The target was a DUF192 domain-containing protein from Archaea.

Target sequence: MIQNKTKNKILTDESKLLSNPWEQSKGLMFSKKKGDYGLIFDFGKERQVSLHMFFVFYSIDVLFLDSNKKVVDMKQGFKPFTTYTAKKRVKYVLELPNKVISLTNTSLGDLISIK

Starting antibody Fv, with the heavy chain (HC) and light chain (LC) each numbered sequentially: VH: QVKLVQSGAEVKKPGASVKVSCKASGYTSSRPVYAWVRQAPGQGLEWIGEIEASRGLTNYAQKFQGRATMTADTSTSTVYMELSSLRSEDTAVYYCARLNLNYNGMTVWGQGTTVTVSS VL: DIQMTQSPSSLSASVGDRVTITCQASQDIDNNLNWYQQKPGKAPKLLIYYASTLQSGVPSRFSGSGSGTDYTFTISSLQPEDIATYYCQQTYSRHWTFGGGTKVEIK

The predicted pose of the binder on its target:
Amino acid sequence: MIQNKTKNKILTDESKLLSNPWEQSKGLMFSKKKGDYGLIFDFGKERQVSLHMFFVFYSIDVLFLDSNKKVVDMKQGFKPFTTYTAKKRVKYVLELPNKVISLTNTSLGDLISIK
Amino acid sequence: QVKLVQSGAEVKKPGASVKVSCKASGYTSSRPVYAWVRQAPGQGLEWIGEIEASRGLTNYAQKFQGRATMTADTSTSTVYMELSSLRSEDTAVYYCARLNLNYNGMTVWGQGTTVTVSS
Amino acid sequence: DIQMTQSPSSLSASVGDRVTITCQASQDIDNNLNWYQQKPGKAPKLLIYYASTLQSGVPSRFSGSGSGTDYTFTISSLQPEDIATYYCQQTYSRHWTFGGGTKVEIK
Repeated sequence: MIQNKTKNKILTDESKLLSNPWEQSKGLMFSKKKGDYGLIFDFGKERQVSLHMFFVFYSIDVLFLDSNKKVVDMKQGFKPFTTYTAKKRVKYVLELPNKVISLTNTSLGDLISIK
Repeated sequence: QVKLVQSGAEVKKPGASVKVSCKASGYTSSRPVYAWVRQAPGQGLEWIGEIEASRGLTNYAQKFQGRATMTADTSTSTVYMELSSLRSEDTAVYYCARLNLNYNGMTVWGQGTTVTVSS
Repeated sequence: DIQMTQSPSSLSASVGDRVTITCQASQDIDNNLNWYQQKPGKAPKLLIYYASTLQSGVPSRFSGSGSGTDYTFTISSLQPEDIATYYCQQTYSRHWTFGGGTKVEIK
């Protein structure tokens, strides 16, 4: 479960932690859309991160977190076959279903709980 | 194929509230998201907000925050939009629309509900 | 909120003419732009999403282009059934906004 503690809202009921490089490289590639499922990328330390949506055929929302799990960047409606580079160095990336950020009123600086 | 049928026309006095319904029929996803859009006579389209029906999560345009209330009844596949403290400038046709979340398009629209606010 | 400035507000053209409508966003919206057609007395209909992708069933005479803040909608050969008001809409931000609309008439 991924929760925005600042807004007291559940972002997704189910989640999968991707901590090895192979799973992180695959991400959502060739996956079917899941309505309530999040991917958690843990890079071990804060770093510059770039994401791609190659072979992902639906839009998603993305949260970028520092080591304290605060939202430092967001990408809403991240489109198929595009890329995005985080504006800040981050330790975590959350790939979420589309519209989750808007519908939970998630904002920069919000604190996220990952369980 | 989803079809949206809205409630009938309403005539209200200033200061009253109106609640418009939008009933979905046909196959739907596990995360249906509906938008509400209005159009005053002779004017353009105005986005009011959106509701994710399965959880009742809402996101309102700033202009309508505090006056609009969107709710959902999953047992009847119906979403509602209530607008309070009505004024004459709230006279409009109110539309519901279903989002396609793959690309953020309002792909299915209700027929519209005319709300007239007059003294 | 992101403001969408659409021009012209109205135009009149002959059957077969090329019609161009523009939409300017108050900030970069990264091609998160839709175009809708609304015929008199009817609900709007989605024609184009992601600035340039035609919705299924939409005739090929309709097209969209642009990037950043500046977007263009084109009807390559105006038909009588294209009499409508056309709206752009950004989907980039949390709060979606429409352009003011362009009324297209046949002279």

All structures and effects on binding described here were predicted by computation, and none was measured in an experiment.

Round 1 combined HC R31N+T58D+N104Y, and the variant was predicted to bind far worse than the parent sequence. In the parent, HC Arg31 lay against target Gly35 and hydrogen-bonded to the backbone of target Asn98. HC Asn104 also hydrogen-bonded to that residue, while HC Thr58 only grazed target Leu103. The variant could not be placed reliably on the target. Changing both partners of Asn98 may have been costly, but the swaps could not be judged separately, and none was kept.

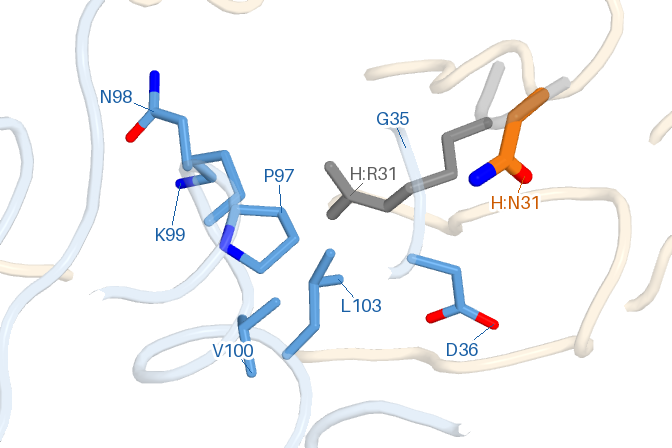
HC R31N overlaid on the parent's pose near target Gly35 and Asn98, with the old side chain in gray, the new one in orange and target residues in blue. Each close-up shows one of several predicted models, with close polar atoms joined by dashes; the discussion ignores those that don't recur across predictions.

In round 2, HC L101T was also predicted to bind far worse. HC Leu101, in CDR-H3, had rested against target Lys99 and formed a hydrogen bond from its backbone to target Asn98. No dependable complex emerged with threonine. Being shorter and branched next to the backbone, it may have covered the lysine less well or altered the shape of the loop. Leucine stayed.

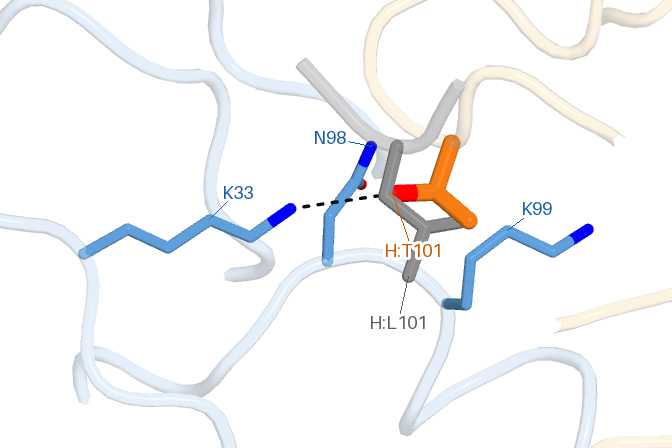
HC L101T with target Lys33, Asn98 and Lys99.

Round 3 introduced HC R55M+N59M with LC Y50W, and predicted binding fell far below that of the parent sequence. HC Arg55 had hydrogen-bonded to the backbone of target Ile10, and HC Asn59 had sat against target Ser102 and Leu103. LC Tyr50 had hydrogen-bonded to target Ser59 while leaning on target Lys79. Methionine cannot reproduce arginine's hydrogen bonding, and tryptophan lacks tyrosine's hydroxyl, so lost polar contacts were a plausible cause. The variant's position was too uncertain to confirm this, and it was dropped.

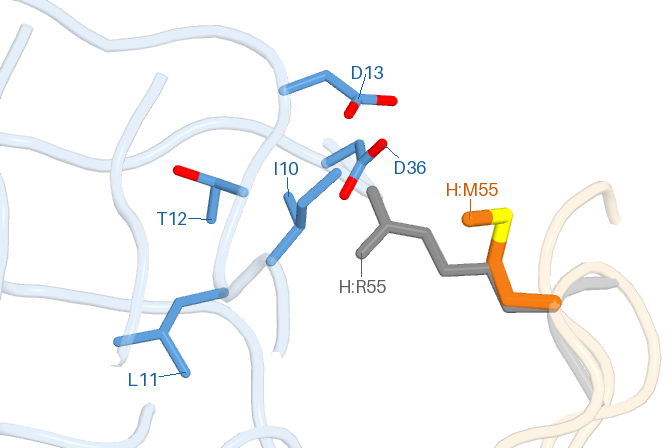
HC R55M overlaid on the parent's pose, with target Ile10, Asp13 and Asp36.

Round 4 tested HC L101Y, which was predicted to bind far worse and was discarded. There was no credible bound arrangement to compare with leucine's contacts to target Asn98 and Lys99. Since a smaller and a larger side chain had now both fared poorly, the position appeared sensitive to shape, and the rigid ring may have been hard to accommodate.

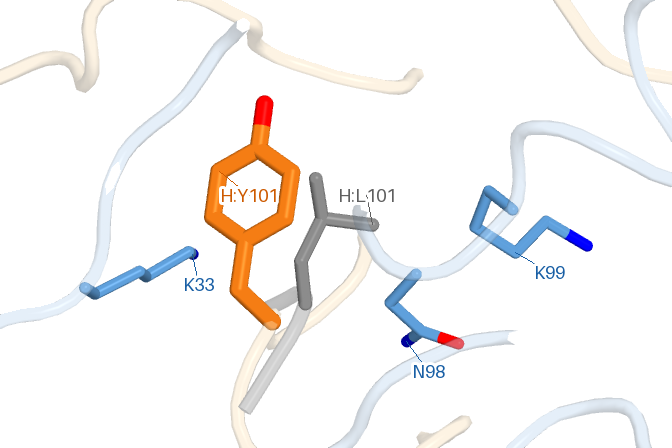
HC L101Y beside target Lys33, Asn98 and Lys99.

HC E50M, in round 5, gave a variant predicted to bind far worse. HC Glu50 had formed a salt bridge with target Lys99 and touched target Leu103. Methionine is of similar length but uncharged, and the variant had no well-defined placement. The likely lesson was that the lysine needed a negative partner here, which a nonpolar group beside Leu103 could not replace. Glutamate was retained.

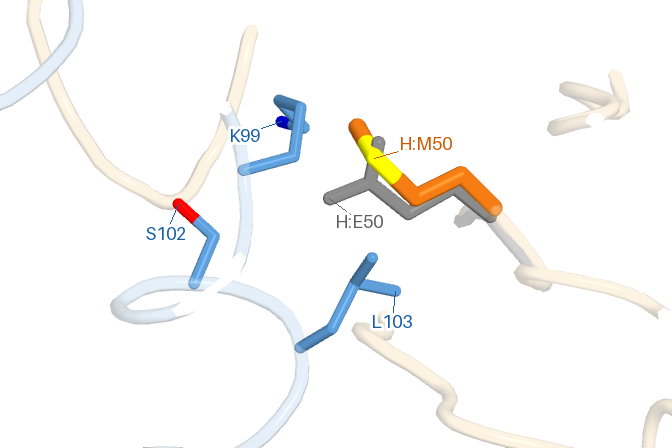
HC E50M overlaid on the parent's pose, with target Lys99, Ser102 and Leu103.

Round 6 brought together HC A53P+L101E+N102D, and the variant was predicted to bind about as well as the parent sequence. HC Asp102 turned the asparagine's hydrogen bond with target Lys33 into a salt bridge, added packing on target Tyr58 and kept the backbone hydrogen bonds to target Ser59. HC Glu101 gave up leucine's contacts with target Asn98 and Lys99, and its backbone bonded to Lys33 instead. HC position 53 made no lasting contact with either side chain.

Elsewhere, HC Leu99 came against target Lys99, HC Leu57 reached target Lys9 and HC Arg55 bonded to the backbone of target Leu11, but LC Asp30 lost its hold on target Lys79. Gains and losses seemed to cancel, and the parent was unchanged. Leucine at HC 101 was thus replaceable in this combination, perhaps because a flexible acid suited the nearby lysines.

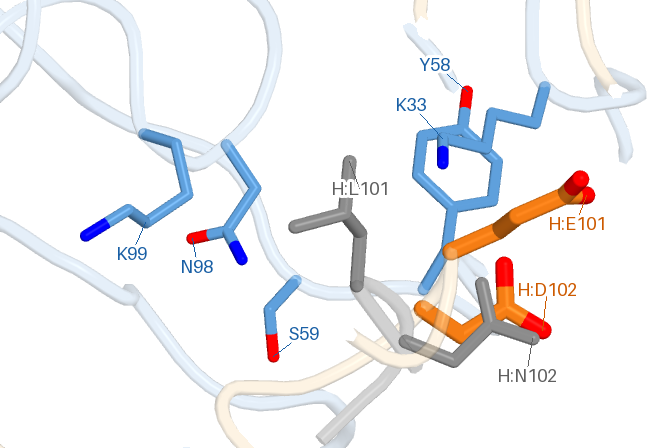
HC N102D and L101E with target Lys33, Tyr58, Ser59, Asn98 and Lys99.

In round 7, HC N102D alone was predicted to bind better and became the parent sequence. Aspartate again formed the salt bridge with target Lys33, packed on target Tyr58 and preserved the backbone bonds to target Ser59, although LC Arg94 lost its packing against target Asn105. Aspartate has nearly the shape of asparagine, so it probably added charge attraction without disturbing the loop. The result also suggested that the other two swaps of round 6 had together offset this benefit.

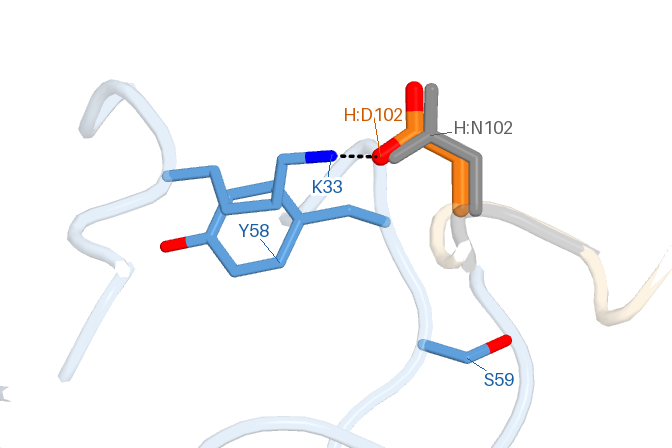
HC N102D with target Lys33, Tyr58 and Ser59.

Round 8 made the swap LC T91I, which left predicted binding essentially unchanged and was not adopted. Neither threonine nor isoleucine at this CDR-L3 position touched the target consistently. A salt bridge that HC Arg55 made with target Asp13 in the parent disappeared, with no evident cost.

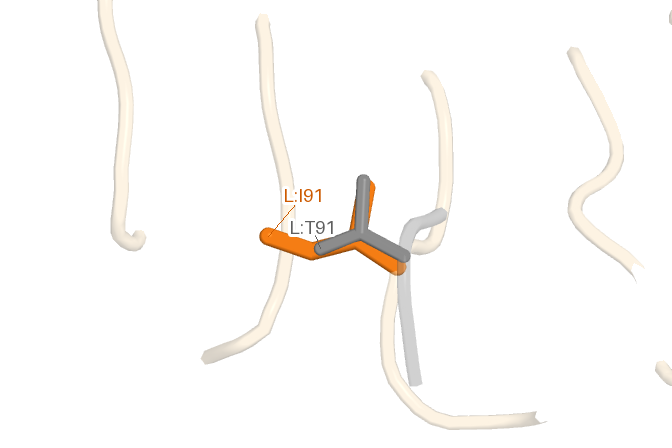
LC T91I, with no target residue near enough to be drawn.

Round 9 paired HC L57W with LC N32W+R94T, and the variant was predicted to bind worse. Both tryptophans broadened their contacts. HC Trp57 reached beyond target Leu103 to Lys9, Ile10 and Thr104, and LC Trp32 lay against target Ser59, Gly77 and Lys79, where asparagine had made only glancing contact. LC Arg94, however, had packed on target Ser102 and hydrogen-bonded to target Asn105 and the backbone of Thr106, whereas threonine merely brushed Ser102. HC Arg31 also shifted toward target Asp36 and lost its bond to target Asn98. The lost hydrogen bonds may have outweighed the added packing, though no swap was isolated. The set was rejected.

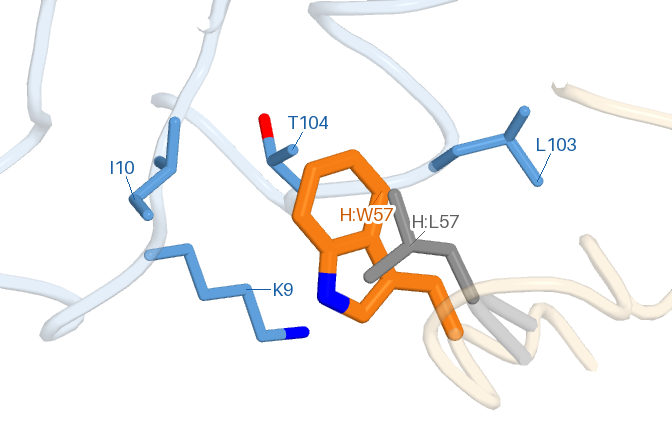
HC L57W with target Lys9, Ile10, Leu103 and Thr104.

With HC L57F and LC N32D+T91I in round 10, the design was predicted to bind better, and all three swaps entered the parent sequence. HC Phe57 extended leucine's contact with target Leu103 to Lys9 and Thr104, and HC Val33 also closed on Leu103. LC Asp32 formed a salt bridge with target Lys79, joining LC Asp30, which paired with target Lys75 and Lys79. HC Arg31 lost its contacts with target Gly35, and HC Arg55 its bond to the backbone of target Ile10. LC Ile91 still made no lasting contact and had been neutral alone, so the gain probably came from the aromatic ring, the new charge pair or both.

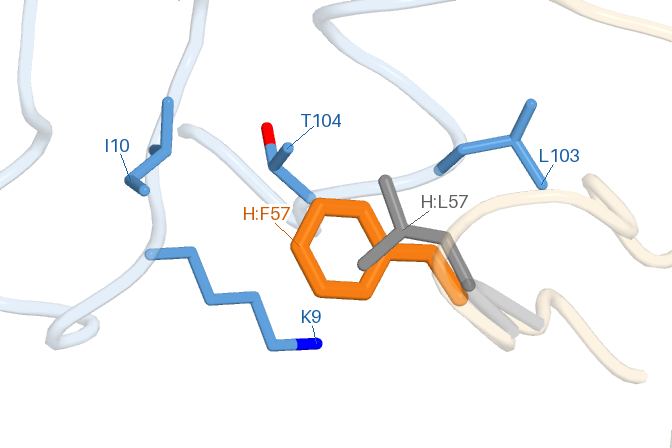
HC L57F with target Lys9, Ile10, Leu103 and Thr104.

Round 11 tried HC R55Y+L99Q+D102L, for which predicted binding was far worse. In the parent, HC Arg55 rested on target Ile10 and formed salt bridges with target Asp13 and Asp36, HC Asp102 paired with target Lys33, and HC Leu99 scarcely reached target Lys99. The variant found no convincing position on the target and was set aside. Removing charge pairs at separate sites, and putting a nonpolar leucine beside Lys33, could have explained the drop.

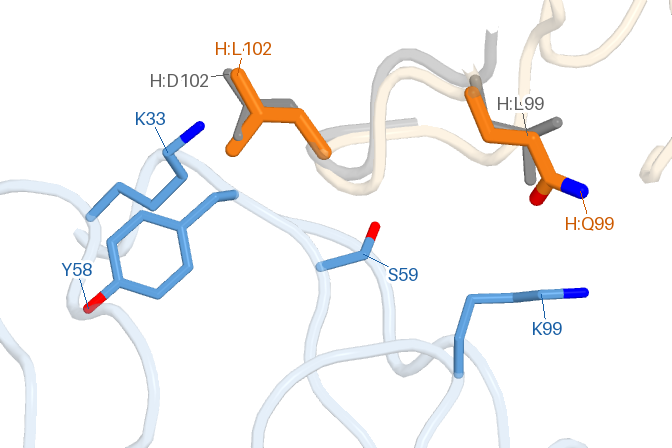
HC D102L and L99Q with target Lys33, Tyr58, Ser59 and Lys99.

In round 12, HC E52L+F57L+D102N was predicted to bind much like the parent sequence, which stayed in place. HC Leu52 packed on target Leu103 as glutamate had, and HC Leu57 kept target Lys9 and Leu103 but lost Thr104. HC Asn102 retained target Tyr58 and Ser59 without the salt bridge to Lys33. HC Arg55 exchanged its salt bridges for the backbone bond to target Ile10, HC Val33 left Leu103, and HC Arg31 touched target Pro97. The contacts did not explain why reversing two adopted swaps cost so little. A nonpolar residue at HC 52 may have compensated, but it was not tested alone.

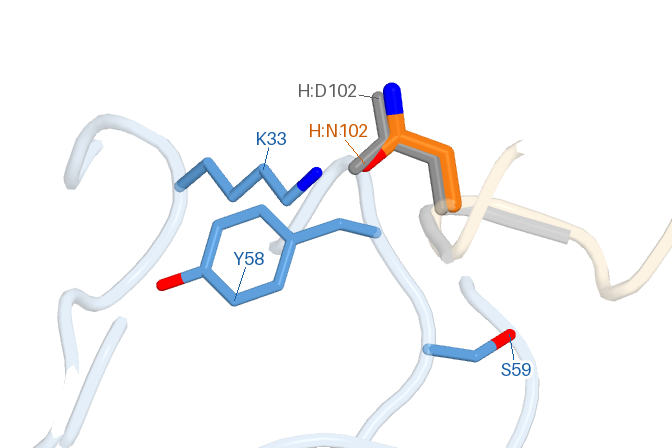
HC D102N with target Lys33, Tyr58 and Ser59.

Round 13 combined HC R31Y+I51V+N104D, and the variant was predicted to bind worse. HC Tyr31 lay on target Val100 and no longer made arginine's hydrogen bond to the backbone of target Asn98. HC Asp104 kept asparagine's contacts with target Asn98 and Lys99, while HC Val51 lost only a faint touch on target Leu103. HC Glu50 also lost a hydrogen bond it had made to target Ser102 in the parent. The clearest local change was at HC 31, and none of the swaps was carried forward.

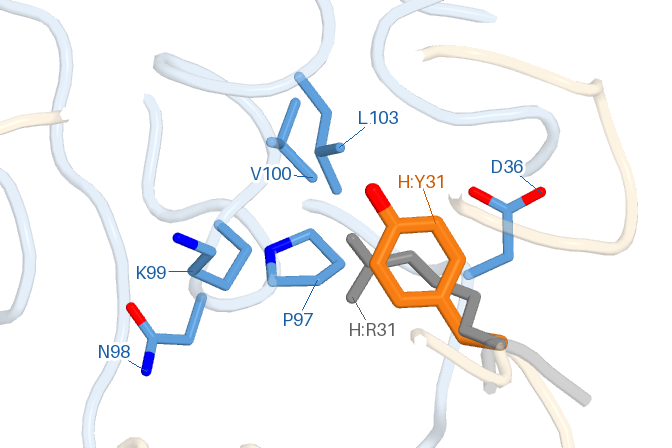
HC R31Y with target Asp36, Asn98, Val100 and Leu103.

HC R31Y on its own, in round 14, was likewise predicted to bind worse, so arginine remained. The ring packed on target Val100 and Leu103, and LC Arg94 regained packing on target Asn105. The bonds from HC 31 to target Asn98 and from HC Glu50 to target Ser102 were again missing. This swap was therefore enough to lower predicted binding, apparently because nonpolar contact did not repay the lost hydrogen bonds.

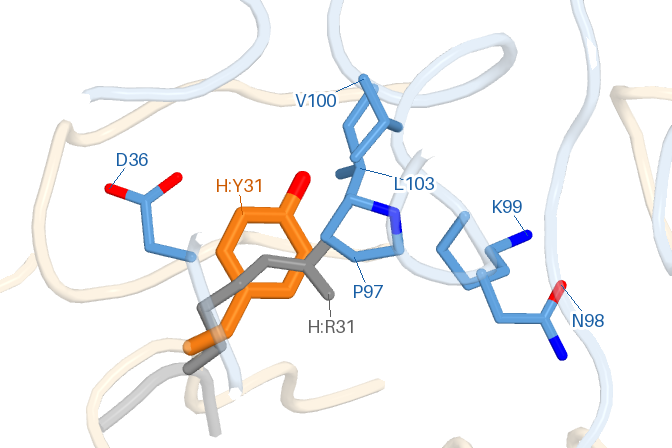
HC R31Y alone, beside target Asn98, Val100 and Leu103.

Round 15 examined HC N104T, which was predicted to bind worse and was not kept. HC Asn104 had hydrogen-bonded to target Asn98 and packed on target Lys99, whereas threonine only skimmed target Ser59 and Asn98. HC Arg31 moved from Asn98 to a salt bridge with target Asp36, and HC Arg55 regained its bond to target Ile10. HC Val33 and Glu50 lost their contacts with target Leu103 and Ser102, respectively. Threonine's hydroxyl probably could not reach as far as the polar ends of asparagine and aspartate, which had both maintained the bond to Asn98.

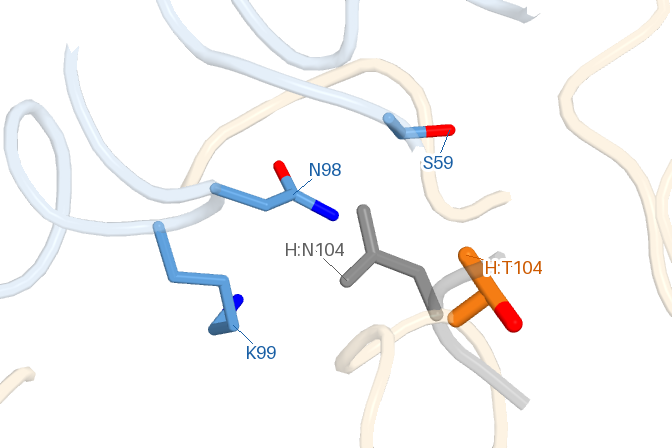
HC N104T with target Ser59, Asn98 and Lys99.

In round 16, HC T58S made no appreciable difference to predicted binding, and threonine stayed. Both residues only grazed target Leu103, so the missing methyl group presumably mattered little. LC Trp96 lost its packing on target Lys99 without an evident penalty.

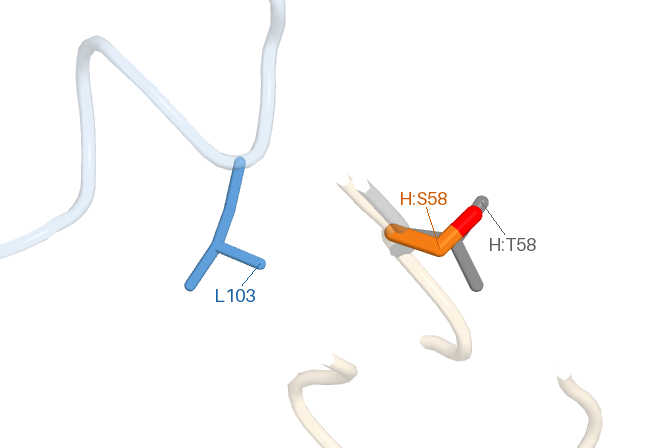
HC T58S beside target Leu103.

The best design overall was that of round 10, carrying HC L57F+N102D and LC N32D+T91I. It had a confidently modelled interface and was predicted to bind far better than the starting antibody.

Final sequence: VH: QVKLVQSGAEVKKPGASVKVSCKASGYTSSRPVYAWVRQAPGQGLEWIGEIEASRGFTNYAQKFQGRATMTADTSTSTVYMELSSLRSEDTAVYYCARLNLDYNGMTVWGQGTTVTVSS VL: DIQMTQSPSSLSASVGDRVTITCQASQDIDNDLNWYQQKPGKAPKLLIYYASTLQSGVPSRFSGSGSGTDYTFTISSLQPEDIATYYCQQIYSRHWTFGGGTKVEIK

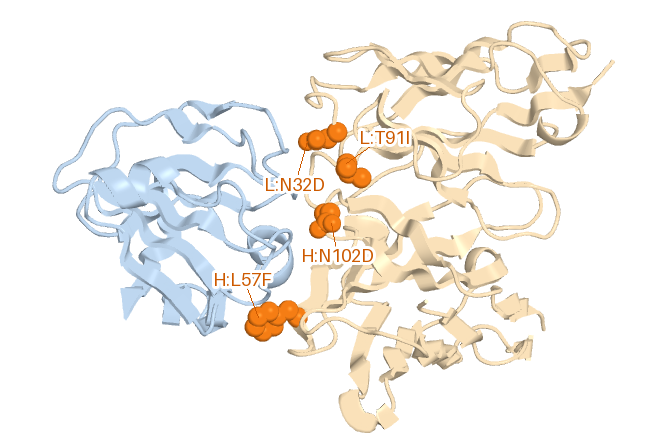
The final complex, with the target in pale blue, the antibody in pale orange and side chains that differ from the start as orange spheres.

Overall, the predictions favored acidic side chains facing the target's lysines: HC Glu50 for Lys99, HC Asp102 for Lys33, and LC Asp30 and Asp32 for the Lys75 and Lys79 patch. Single swaps supported the first two, although asparagine at HC 102 was tolerated in one combination. Target Asn98 was best served by the hydrogen bonds of HC Arg31, HC Asn104 and the backbone of HC Leu101. Target Leu103 was covered by HC Val33, Glu52 and Phe57, with leucine tolerated at HC 52 and 57 in the same combination. HC Arg55, LC Tyr50 and LC Arg94 supplied further polar contacts, and every variant replacing one of them fared worse, though always alongside other swaps.

The predictions disfavored methionine at HC 50, threonine or tyrosine at HC 101, threonine at HC 104 and tyrosine at HC 31, while conservative swaps at HC 58 and LC 91 changed little. They generally favored matching the target's charges and preserving the hydrogen bonds around Asn98 over trading polar contacts for bulk.